Designing a nanobody against a YciI family protein

The target is a YciI family protein from the Acinetobacter calcoaceticus/baumannii complex: MYVINLTYNKPMSEVNALFDVHIEWVQKYLDNGIFIAAGSKSPRNGGVILTKSIPSEELDQILMEDPYQQVADYLVINVDITLVNEGFSELNRI

The starting nanobody, numbered sequentially along its chain, is: QVQLQESGGGLVQPGGSLRLSCAASGTTDDLIFVGWYRQAPGKERELVASIELDDYFNYAESVEGRFTISRDNVKNTLYLQMNSLKPEDTAMYYCRDFSRNSWGQGTQVTVSS

Backbone model:
């Protein structure tokens, strides 16, 4: 599973100008099942995207499609999920 | 299955105000991430305003300072307060639930003298 941390590196006026096209990119990959979940951080300096395991080259291409490349820094964490609560067994090795 | 119904559109003079409502039914869950879009004749649909949770707002530059999005989770209703209306605000207005990717049917707003 990938945990993708976005941190804004531009003023919120520039971030907000790209919000609509960014959300459509997020929705595209939620709809095709590559993204598991996405949400805004607290404090509101960026967001987090959870993805299933895919080849790192494929992930890199997907991230380069994000309009927020202009306004955010990306930190990618690859995690092997091996401990799950019984109600969330679908997360195992995802 | 969530159903969204907009209301409160109409004809108003420039400088006037309207308050749009979007009532959600078919769910008891809170409205988490919701917004308003508009589509003028011959134009693409555009995001007007959104609210995520209680404290993350986004506004189109063309409406910032004039429009205010709000939400009442007790009533499962999304609002758009539109002040200082201009002819350029004339459009069909739609609410969207981003979490469920659901759309309302729209309410017409017409700003003319």
């Amino acid at each position: 599973m990938y945990v993708i941390n976005l941190t804004y590196n531009k003023p919120m006026s520039e971030v907000n100008a790209l919000f609509d096209v960014h959300i459509e990119w997020v929705q595209k990959y939620l709809d095709n099942g590559i993204f598991i979940a996405a949400g805004s951080k607290s404090p509101r300096n960026g967001g987090v995207i959870l993805t299933k395991s895919i080849p790192s080259e494929e992930l890199d291409q997907i991230l380069m499609e994000d309009p927020y490349q202009q306004v955010a820094d990306y930190l990618v964490i690859n995690v092997d999920i091996t401990l799950v609560n019984e109600g969330f067994s679908e997360l195992n090795r995802i | 299955q969530v159903q969204l119904q907009e209301s409160g559109g109409g004809l108003v003079q420039p400088g006037g105000s309207l308050r749009l409502s979007c009532a959600a039914s078919g769910t008891t869950d809170d409205l988490i991430f919701v917004g308003w879009y508009r589509q003028a004749p011959g134009k693409e649909r555009e995001l007007v305003a959104s609210i995520e949770l209680d404290d993350y707002f986004n506004y189109a530059e063309s409406v910032e300072g004039r429009f205010t999005i709000s939400r009442d989770n007790v009533k499962n209703t999304l609002y758009l307060q539109m002040n200082s209306l201009k002819p350029e605000d004339t459009a069909m207005y739609y609410c969207r639930d981003f979490s469920r990717n659901s759309w309302g049917q729209g309410t017409q707003v017409t700003v003319s003298s």

All structures and binding effects here come from computation, not from measurement.

The first round makes two substitutions in the binder, L53F and R96G. L53 in CDR2 grazes target R44, and R96 in CDR3 forms a salt bridge with target E24. Would you expect a stronger or weaker binder? Weaker, by prediction, so the starting design remains the baseline. The variant cannot be placed reliably on the target. Losing the salt bridge is a plausible cause, though L53F may contribute.

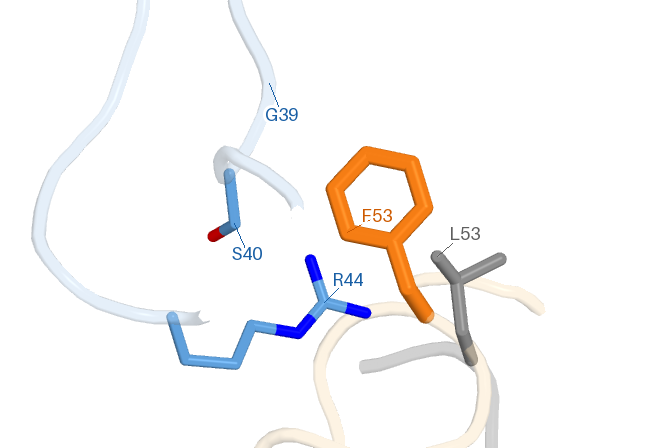
L53F overlaid on the baseline's pose, with the old side chain gray, the new one orange and target G39, S40 and R44 blue. The close-ups each come from a single predicted structure, whose polar contacts are dashed; the text counts only contacts that most of the models share.

Next come F33K and D55I. F33 in CDR1 rests against target F19 and I23, while D55 in CDR2 pairs with target R44. Do these substitutions impair predicted binding? Yes, and both are dropped. No dependable binding arrangement emerges. One puts a charge against a nonpolar helix face and the other removes a charge partner, so either could be responsible.

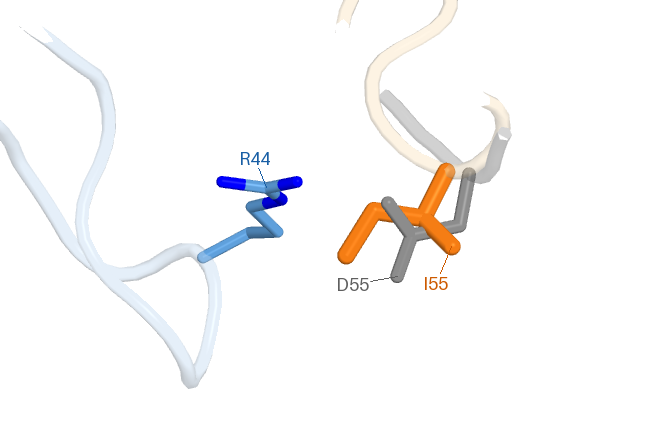
D55I overlaid on the baseline's pose, beside target R44.

N58 in CDR2 hydrogen-bonds to target N16 and lies against both N16 and F19. Is N58R predicted to be better, worse or the same? Better, and it becomes the baseline. The arginine keeps only the F19 contact in this model, so the contacts do not explain the gain. Its longer side chain may cover that ring more effectively.

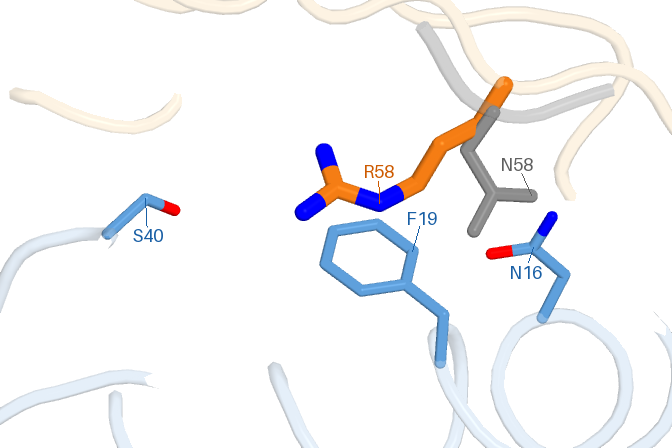
N58R with target N16, F19 and S40.

L53K and F57K add lysines to CDR2, where L53 skims target R44 and F57 has no lasting target contact. Would the modelled binding be stronger or weaker? Stronger, and both are carried forward. Neither lysine holds onto the target, but their neighbors change partners. Binder E52 and D54 now form salt bridges with R44 in place of D55, and Y56 leaves target S40. Framework Y37 shifts its hydrogen bond from target D20 to E24. The benefit seems indirect, perhaps a resettling of the loop, and cannot be assigned to either lysine.

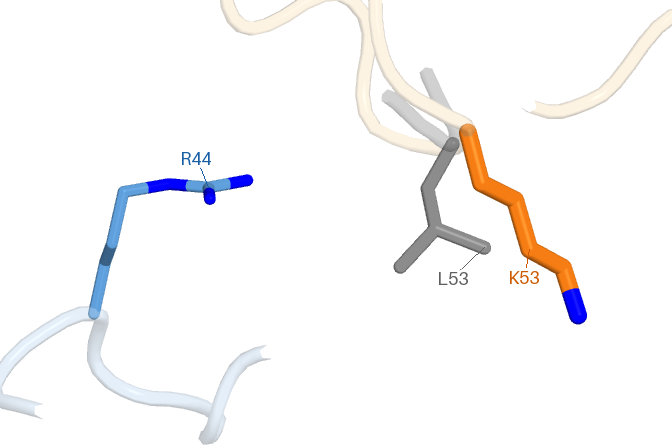
L53K with target R44.

The next round combines S50N and Y56W in CDR2. S50 brushes target F19, while Y56 hydrogen-bonds to target N16 and leans on R44. Is binding expected to suffer? Yes, so the baseline stands. N50 presses on F19, W56 keeps the R44 contact, and binder Y37 returns from E24 to D20. The bond from position 56 to N16 is gone, which may matter, as may crowding at position 50.

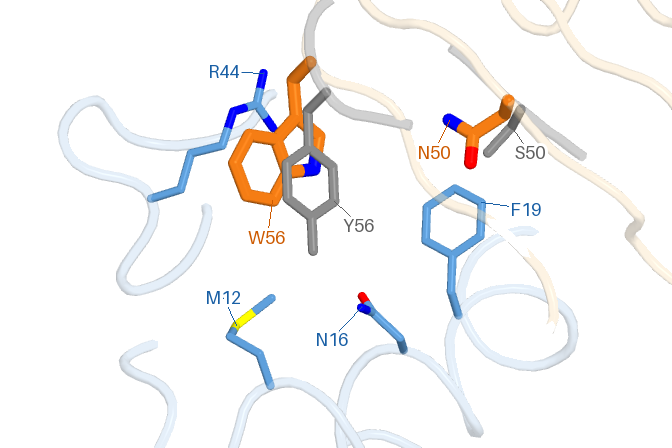
Y56W and S50N with target M12, N16, F19 and R44.

Consider E52D with R58N. Binder E52 hydrogen-bonds to target S40 and pairs with R44. In the present baseline, R58 hydrogen-bonds to target N16 and lies against N16 and F19, close to the like charge of R44. Is the prediction better, worse or unchanged? Far worse, and neither is kept. The model finds no trustworthy placement. R58N undoes an earlier gain, and the shorter aspartate may fail to reach the partners of E52.

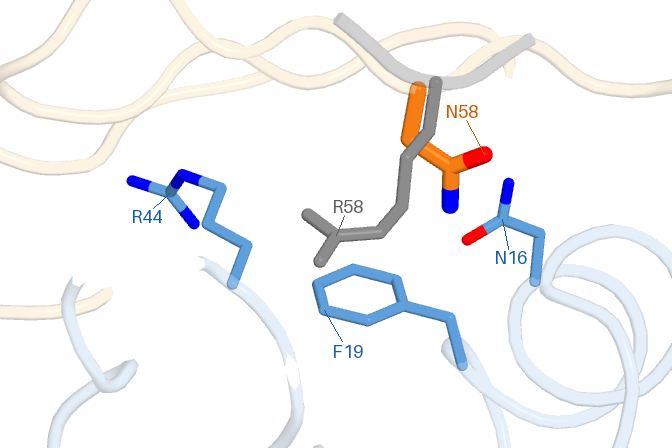
R58N with target N16, F19 and R44.

D30 in CDR1 makes no persistent contact with the target. Would D30G give a stronger or weaker predicted binder? Neither; it is comparable, and the baseline is unchanged. Glycine also stays clear of the target. Binder Y37 loses its hydrogen bond to target E24, which suggests that this bond contributes little.

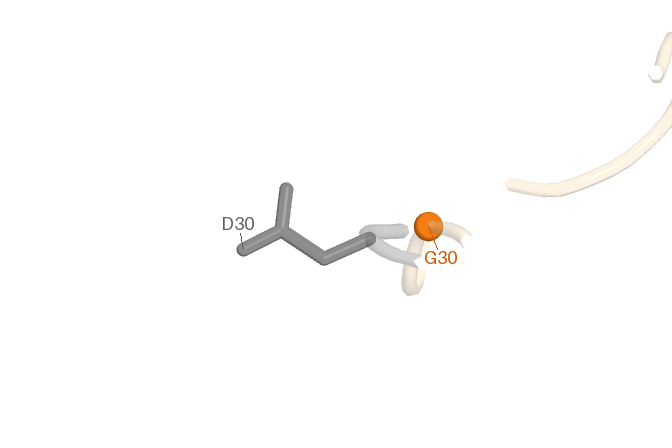
D30G, with no target residue near enough to draw.

V34, also in CDR1, likewise sits away from the target. Does V34A impair modelled binding? No, binding is about the same, and the substitution is not adopted. Alanine gains no contact, and trimming this side chain apparently leaves the binding surface undisturbed.

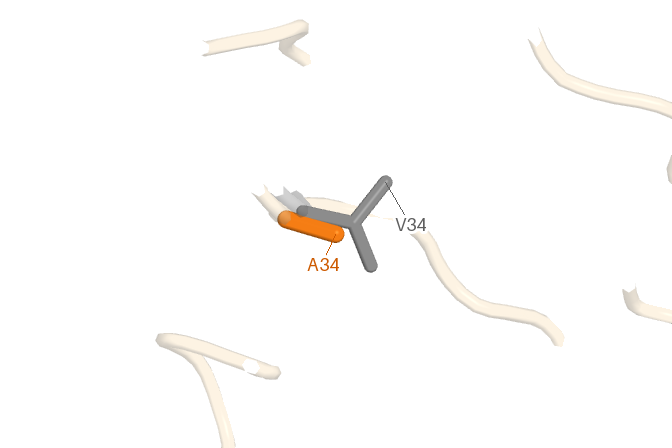
V34A, with no target residue within drawing range.

D30G returns, now alongside F98Y in CDR3. D30 is off the interface, and F98 rests on target I23. Is this variant predicted to be better, worse or the same? Better, and both substitutions enter the baseline. Y98 contacts target F19 as well as I23, while binder Y37 trades E24 for a hydrogen bond and close packing with target D20. Since D30G alone made little difference, the tyrosine is the likelier source, probably through fuller coverage of the nonpolar helix face.

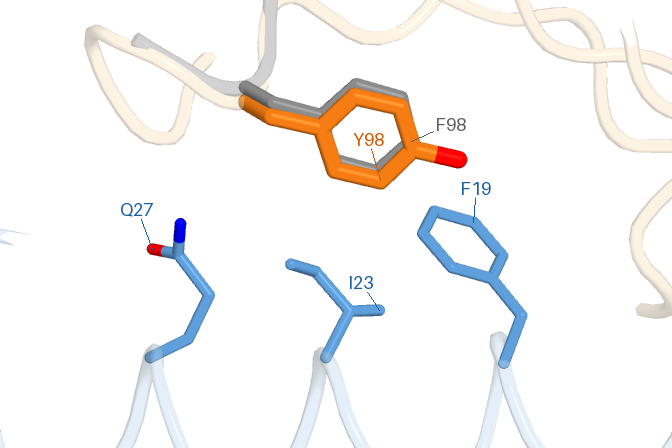
F98Y with target F19, I23 and Q27.

Now take D54N and R58L. Binder D54 forms a salt bridge with target R44, and R58 touches N16 and F19, hydrogen-bonding to the former. Would you predict stronger or weaker binding? Much weaker, so the baseline holds. Neutral N54 lets go of the target. L58 still meets N16 and F19 but cannot hydrogen-bond through its side chain, and binder Y98 slips off F19. The lost charge pair is a reasonable suspect, though the two effects are not separated.

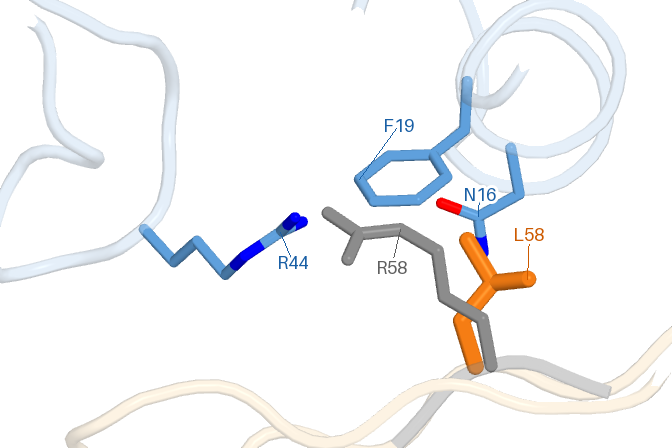
R58L with target N16, F19 and R44.

F33W enlarges the binder ring that lies on target F19 and I23. Does it harm predicted binding? Yes, severely, and it is discarded. Tryptophan touches the same residues, but binder Y37 no longer sits snugly against target D20. The larger ring may push the surfaces out of register, implying that shape matters here as well as nonpolar character.

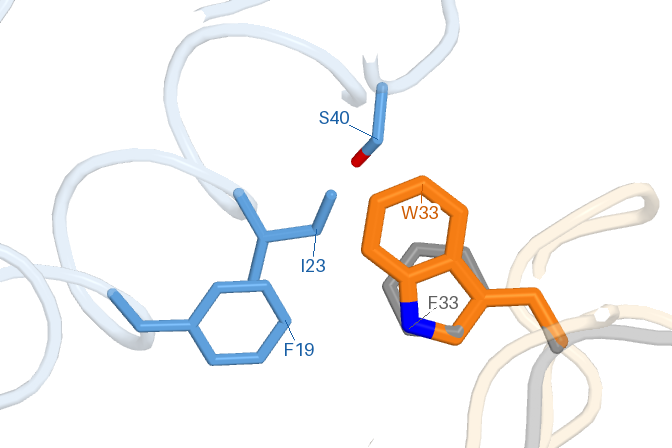
F33W with target F19, I23 and S40.

S50T and Y56F revisit the serine at the edge of target F19 and the tyrosine that bonds to N16 and leans on R44. Is the computed result better, worse or the same? Worse, and the baseline stays. T50 moves against F19, and F56 retains R44 but lacks the hydroxyl to bond with N16. Binder R58 also loses its packing on N16, and Y98 its packing on F19. As with S50N and Y56W, the missing hydroxyl and the added bulk at position 50 are both candidate causes.

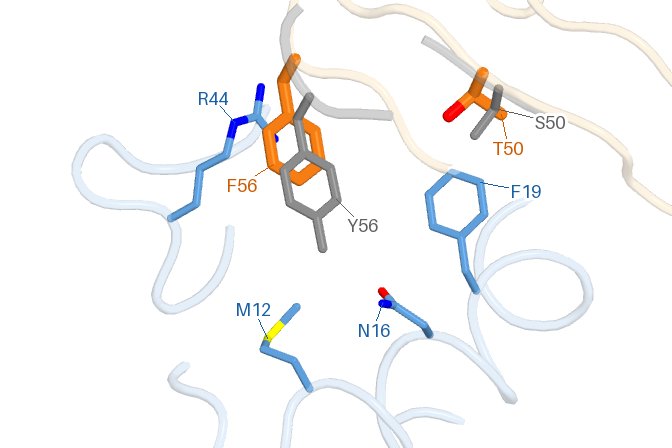
Y56F and S50T with target M12, N16, F19 and R44.

The following round joins D54W to Y98F. Binder D54 pairs with target R44, and Y98 spans target F19 and I23. Should the modelled binder be stronger or weaker? Far weaker, and both are set aside. W54 finds no stable partner, and F98 reaches only I23. Binder Y37 loosens from target D20, and Y56 and R58 lose some of their hold on N16. Removing a salt bridge while undoing the tyrosine probably unsettles the wider interface.

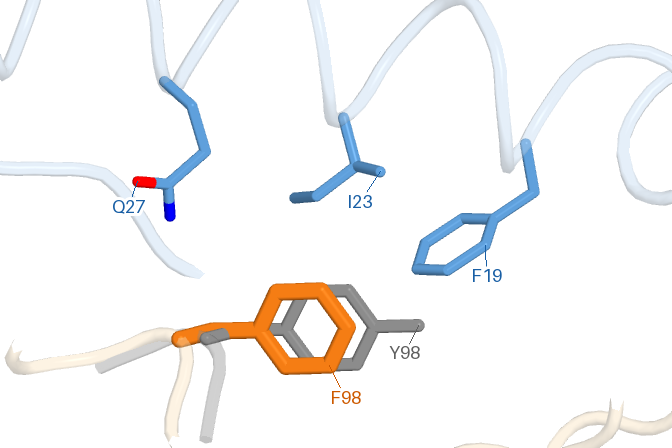
Y98F with target F19, I23 and Q27.

F33G and D54L replace the binder's ring on target F19 and I23 and one of its acids at R44. Is predicted binding impaired? Yes, greatly, so the baseline is retained. No convincing complex is modelled. Glycine presumably leaves a gap over the helix, and leucine cannot pair with arginine, but their shares of the loss are unknown.

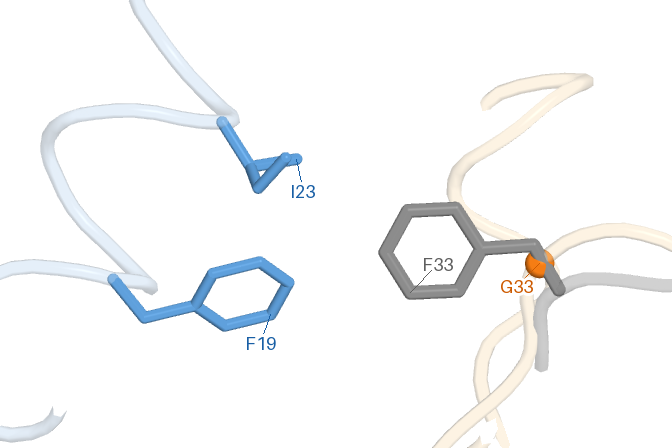
F33G with target F19 and I23.

Y98V puts a small branched side chain where the binder's tyrosine covers target F19 and I23. Is it expected to be better, worse or the same? Far worse, and tyrosine stays. Valine only grazes target I23 and Q27. Binder Y37 loses D20 and E52 loses its bond to S40, while a new backbone hydrogen bond from binder L47 to D20 fails to compensate. Valine appears too short for a position where the aromatic rings reach the helix.

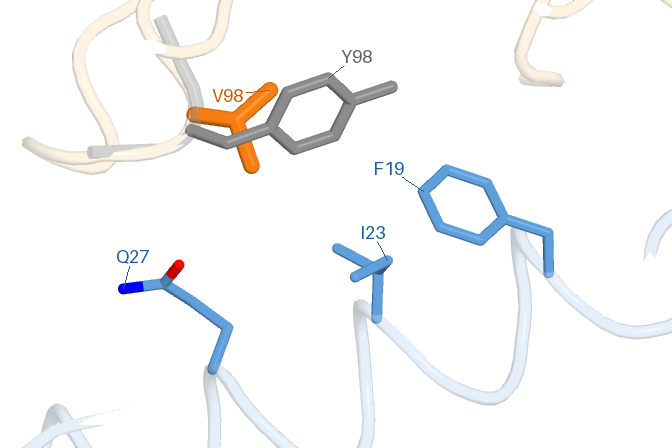
Y98V with target F19, I23 and Q27.

R58K preserves the positive charge of the binder residue that bonds to target N16 and lies on N16 and F19. Would predicted binding be stronger or weaker? Much weaker, so arginine remains. Lysine keeps the packing and still sits near the like charge of target R44, but loses the hydrogen bond. Positive charge alone is evidently insufficient, and arginine's flat, branched tip may fit the site better.

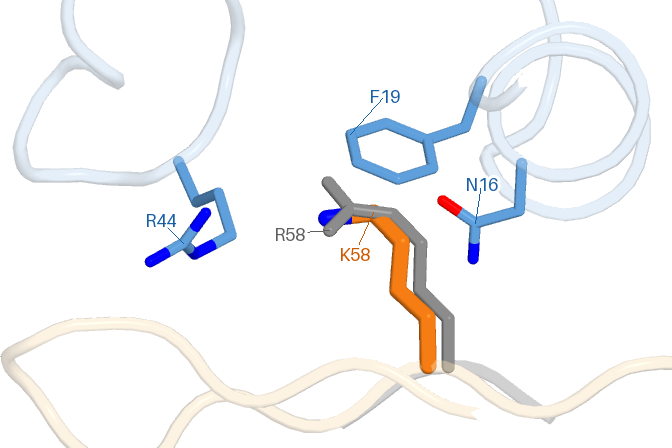
R58K with target N16, F19 and R44.

F33N is next paired with R58L. Both original binder residues touch target F19, with F33 also on I23 and R58 bonded to N16. Do the substitutions damage modelled binding? Yes, heavily, and neither is adopted. N33 drops out of contact, L58 stays on N16 and F19, and binder Y98 loses F19. A small polar residue is probably a poor cover for this nonpolar patch, although leucine may share the blame.

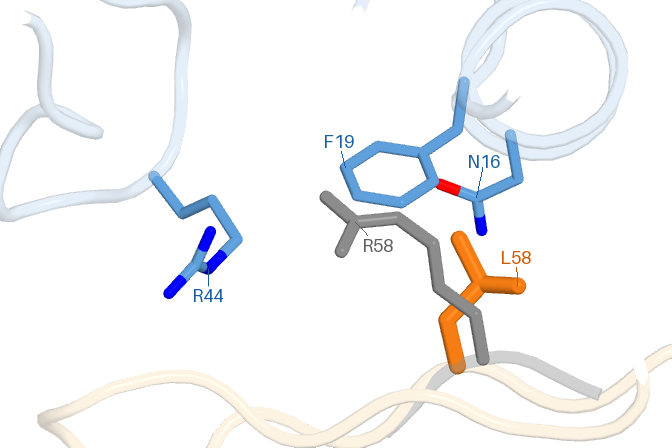
R58L with target N16, F19 and R44.

R58I removes both the charge and the side-chain hydrogen bonding from the binder residue beside target N16 and F19. Is the prediction better, worse or the same? About the same, and the baseline keeps arginine. I58 nestles against both residues, while binder S50 closes on F19 and Y56 on N16. The hydrogen bond is therefore dispensable in the model. Tighter packing and relief from repulsion by target R44 may offset its loss, whereas lysine lost the bond and kept the repulsion.

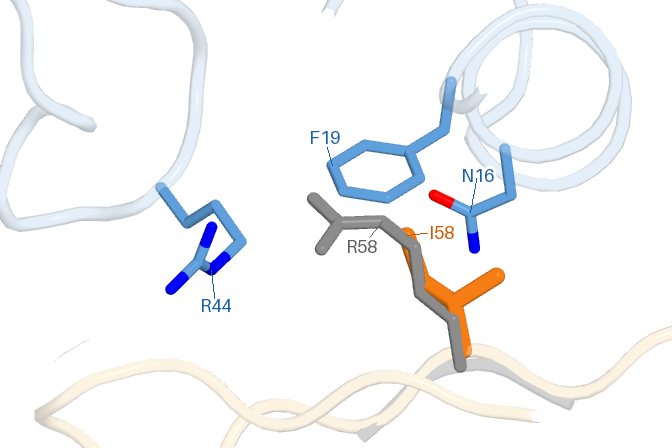
R58I with target N16, F19 and R44.

S50K is combined with R58L. Binder S50 lightly touches target F19, and R58 engages both F19 and N16. Would you expect a stronger or weaker binder? Far weaker in the prediction, and both are rejected. K50 lies against F19, L58 keeps only N16, and binder Y56 loses its hydrogen bond to N16. The long lysine may crowd its neighbors. Leucine appears only in pairs, each of them far worse, so its own effect remains uncertain.

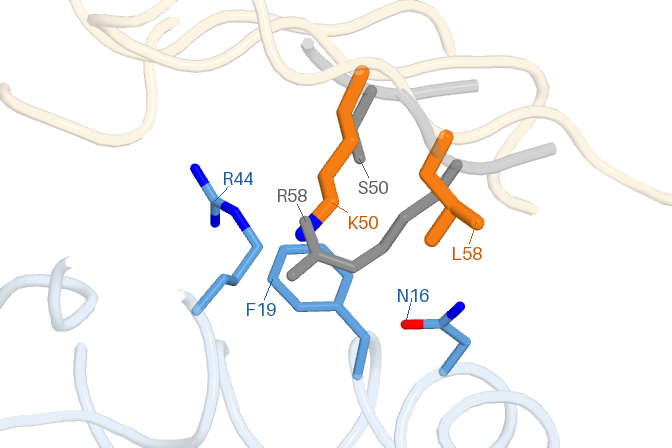
R58L and S50K with target N16, F19 and R44.

The best design overall carries D30G, L53K, F57K, N58R and F98Y. It is predicted to bind far better than the start, with moderate confidence in the modelled interface. Its sequence is: QVQLQESGGGLVQPGGSLRLSCAASGTTDGLIFVGWYRQAPGKERELVASIEKDDYKRYAESVEGRFTISRDNVKNTLYLQMNSLKPEDTAMYYCRDYSRNSWGQGTQVTVSS

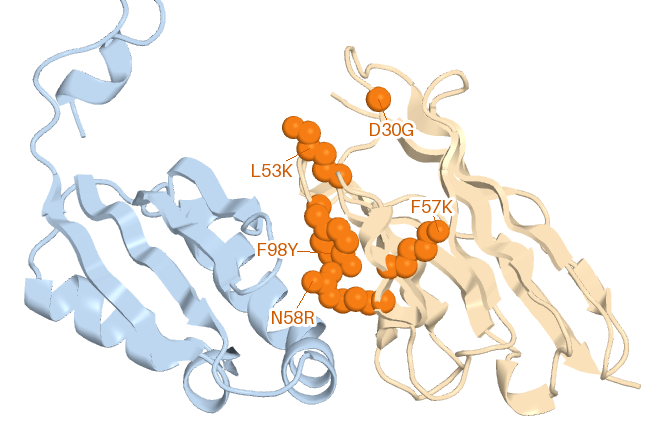
The final complex, with the target pale blue, the binder pale orange and the side chains that differ from the start shown as orange spheres.

The predictions favor a binder that fits closely over target F19 and I23, with phenylalanine at position 33 and tyrosine at 98. Position 58 suits arginine or, about equally, isoleucine against target N16 and F19. Along the same helix, framework L47 touches F19 and D20, Y37 bonds to D20, R96 pairs with E24, and N101 meets Q27 and bonds to D31. Of these four binder residues, only R96 is ever substituted, and never alone.

At target R44, the predictions favor acidic partners at binder positions 52 and 54, with E52 also reaching S40 and Y56 linking R44 to N16. Serine is the preferred residue at 50. These preferences rest on paired substitutions, as does the apparently indirect benefit of lysines at 53 and 57. Binder positions 30 and 34 tolerate smaller residues. The clearest things to avoid are tryptophan at 33, valine at 98 and lysine at 58. With less certainty, the predictions also argue against removing the acid at 54, enlarging position 50, or placing a tiny or polar residue at 33.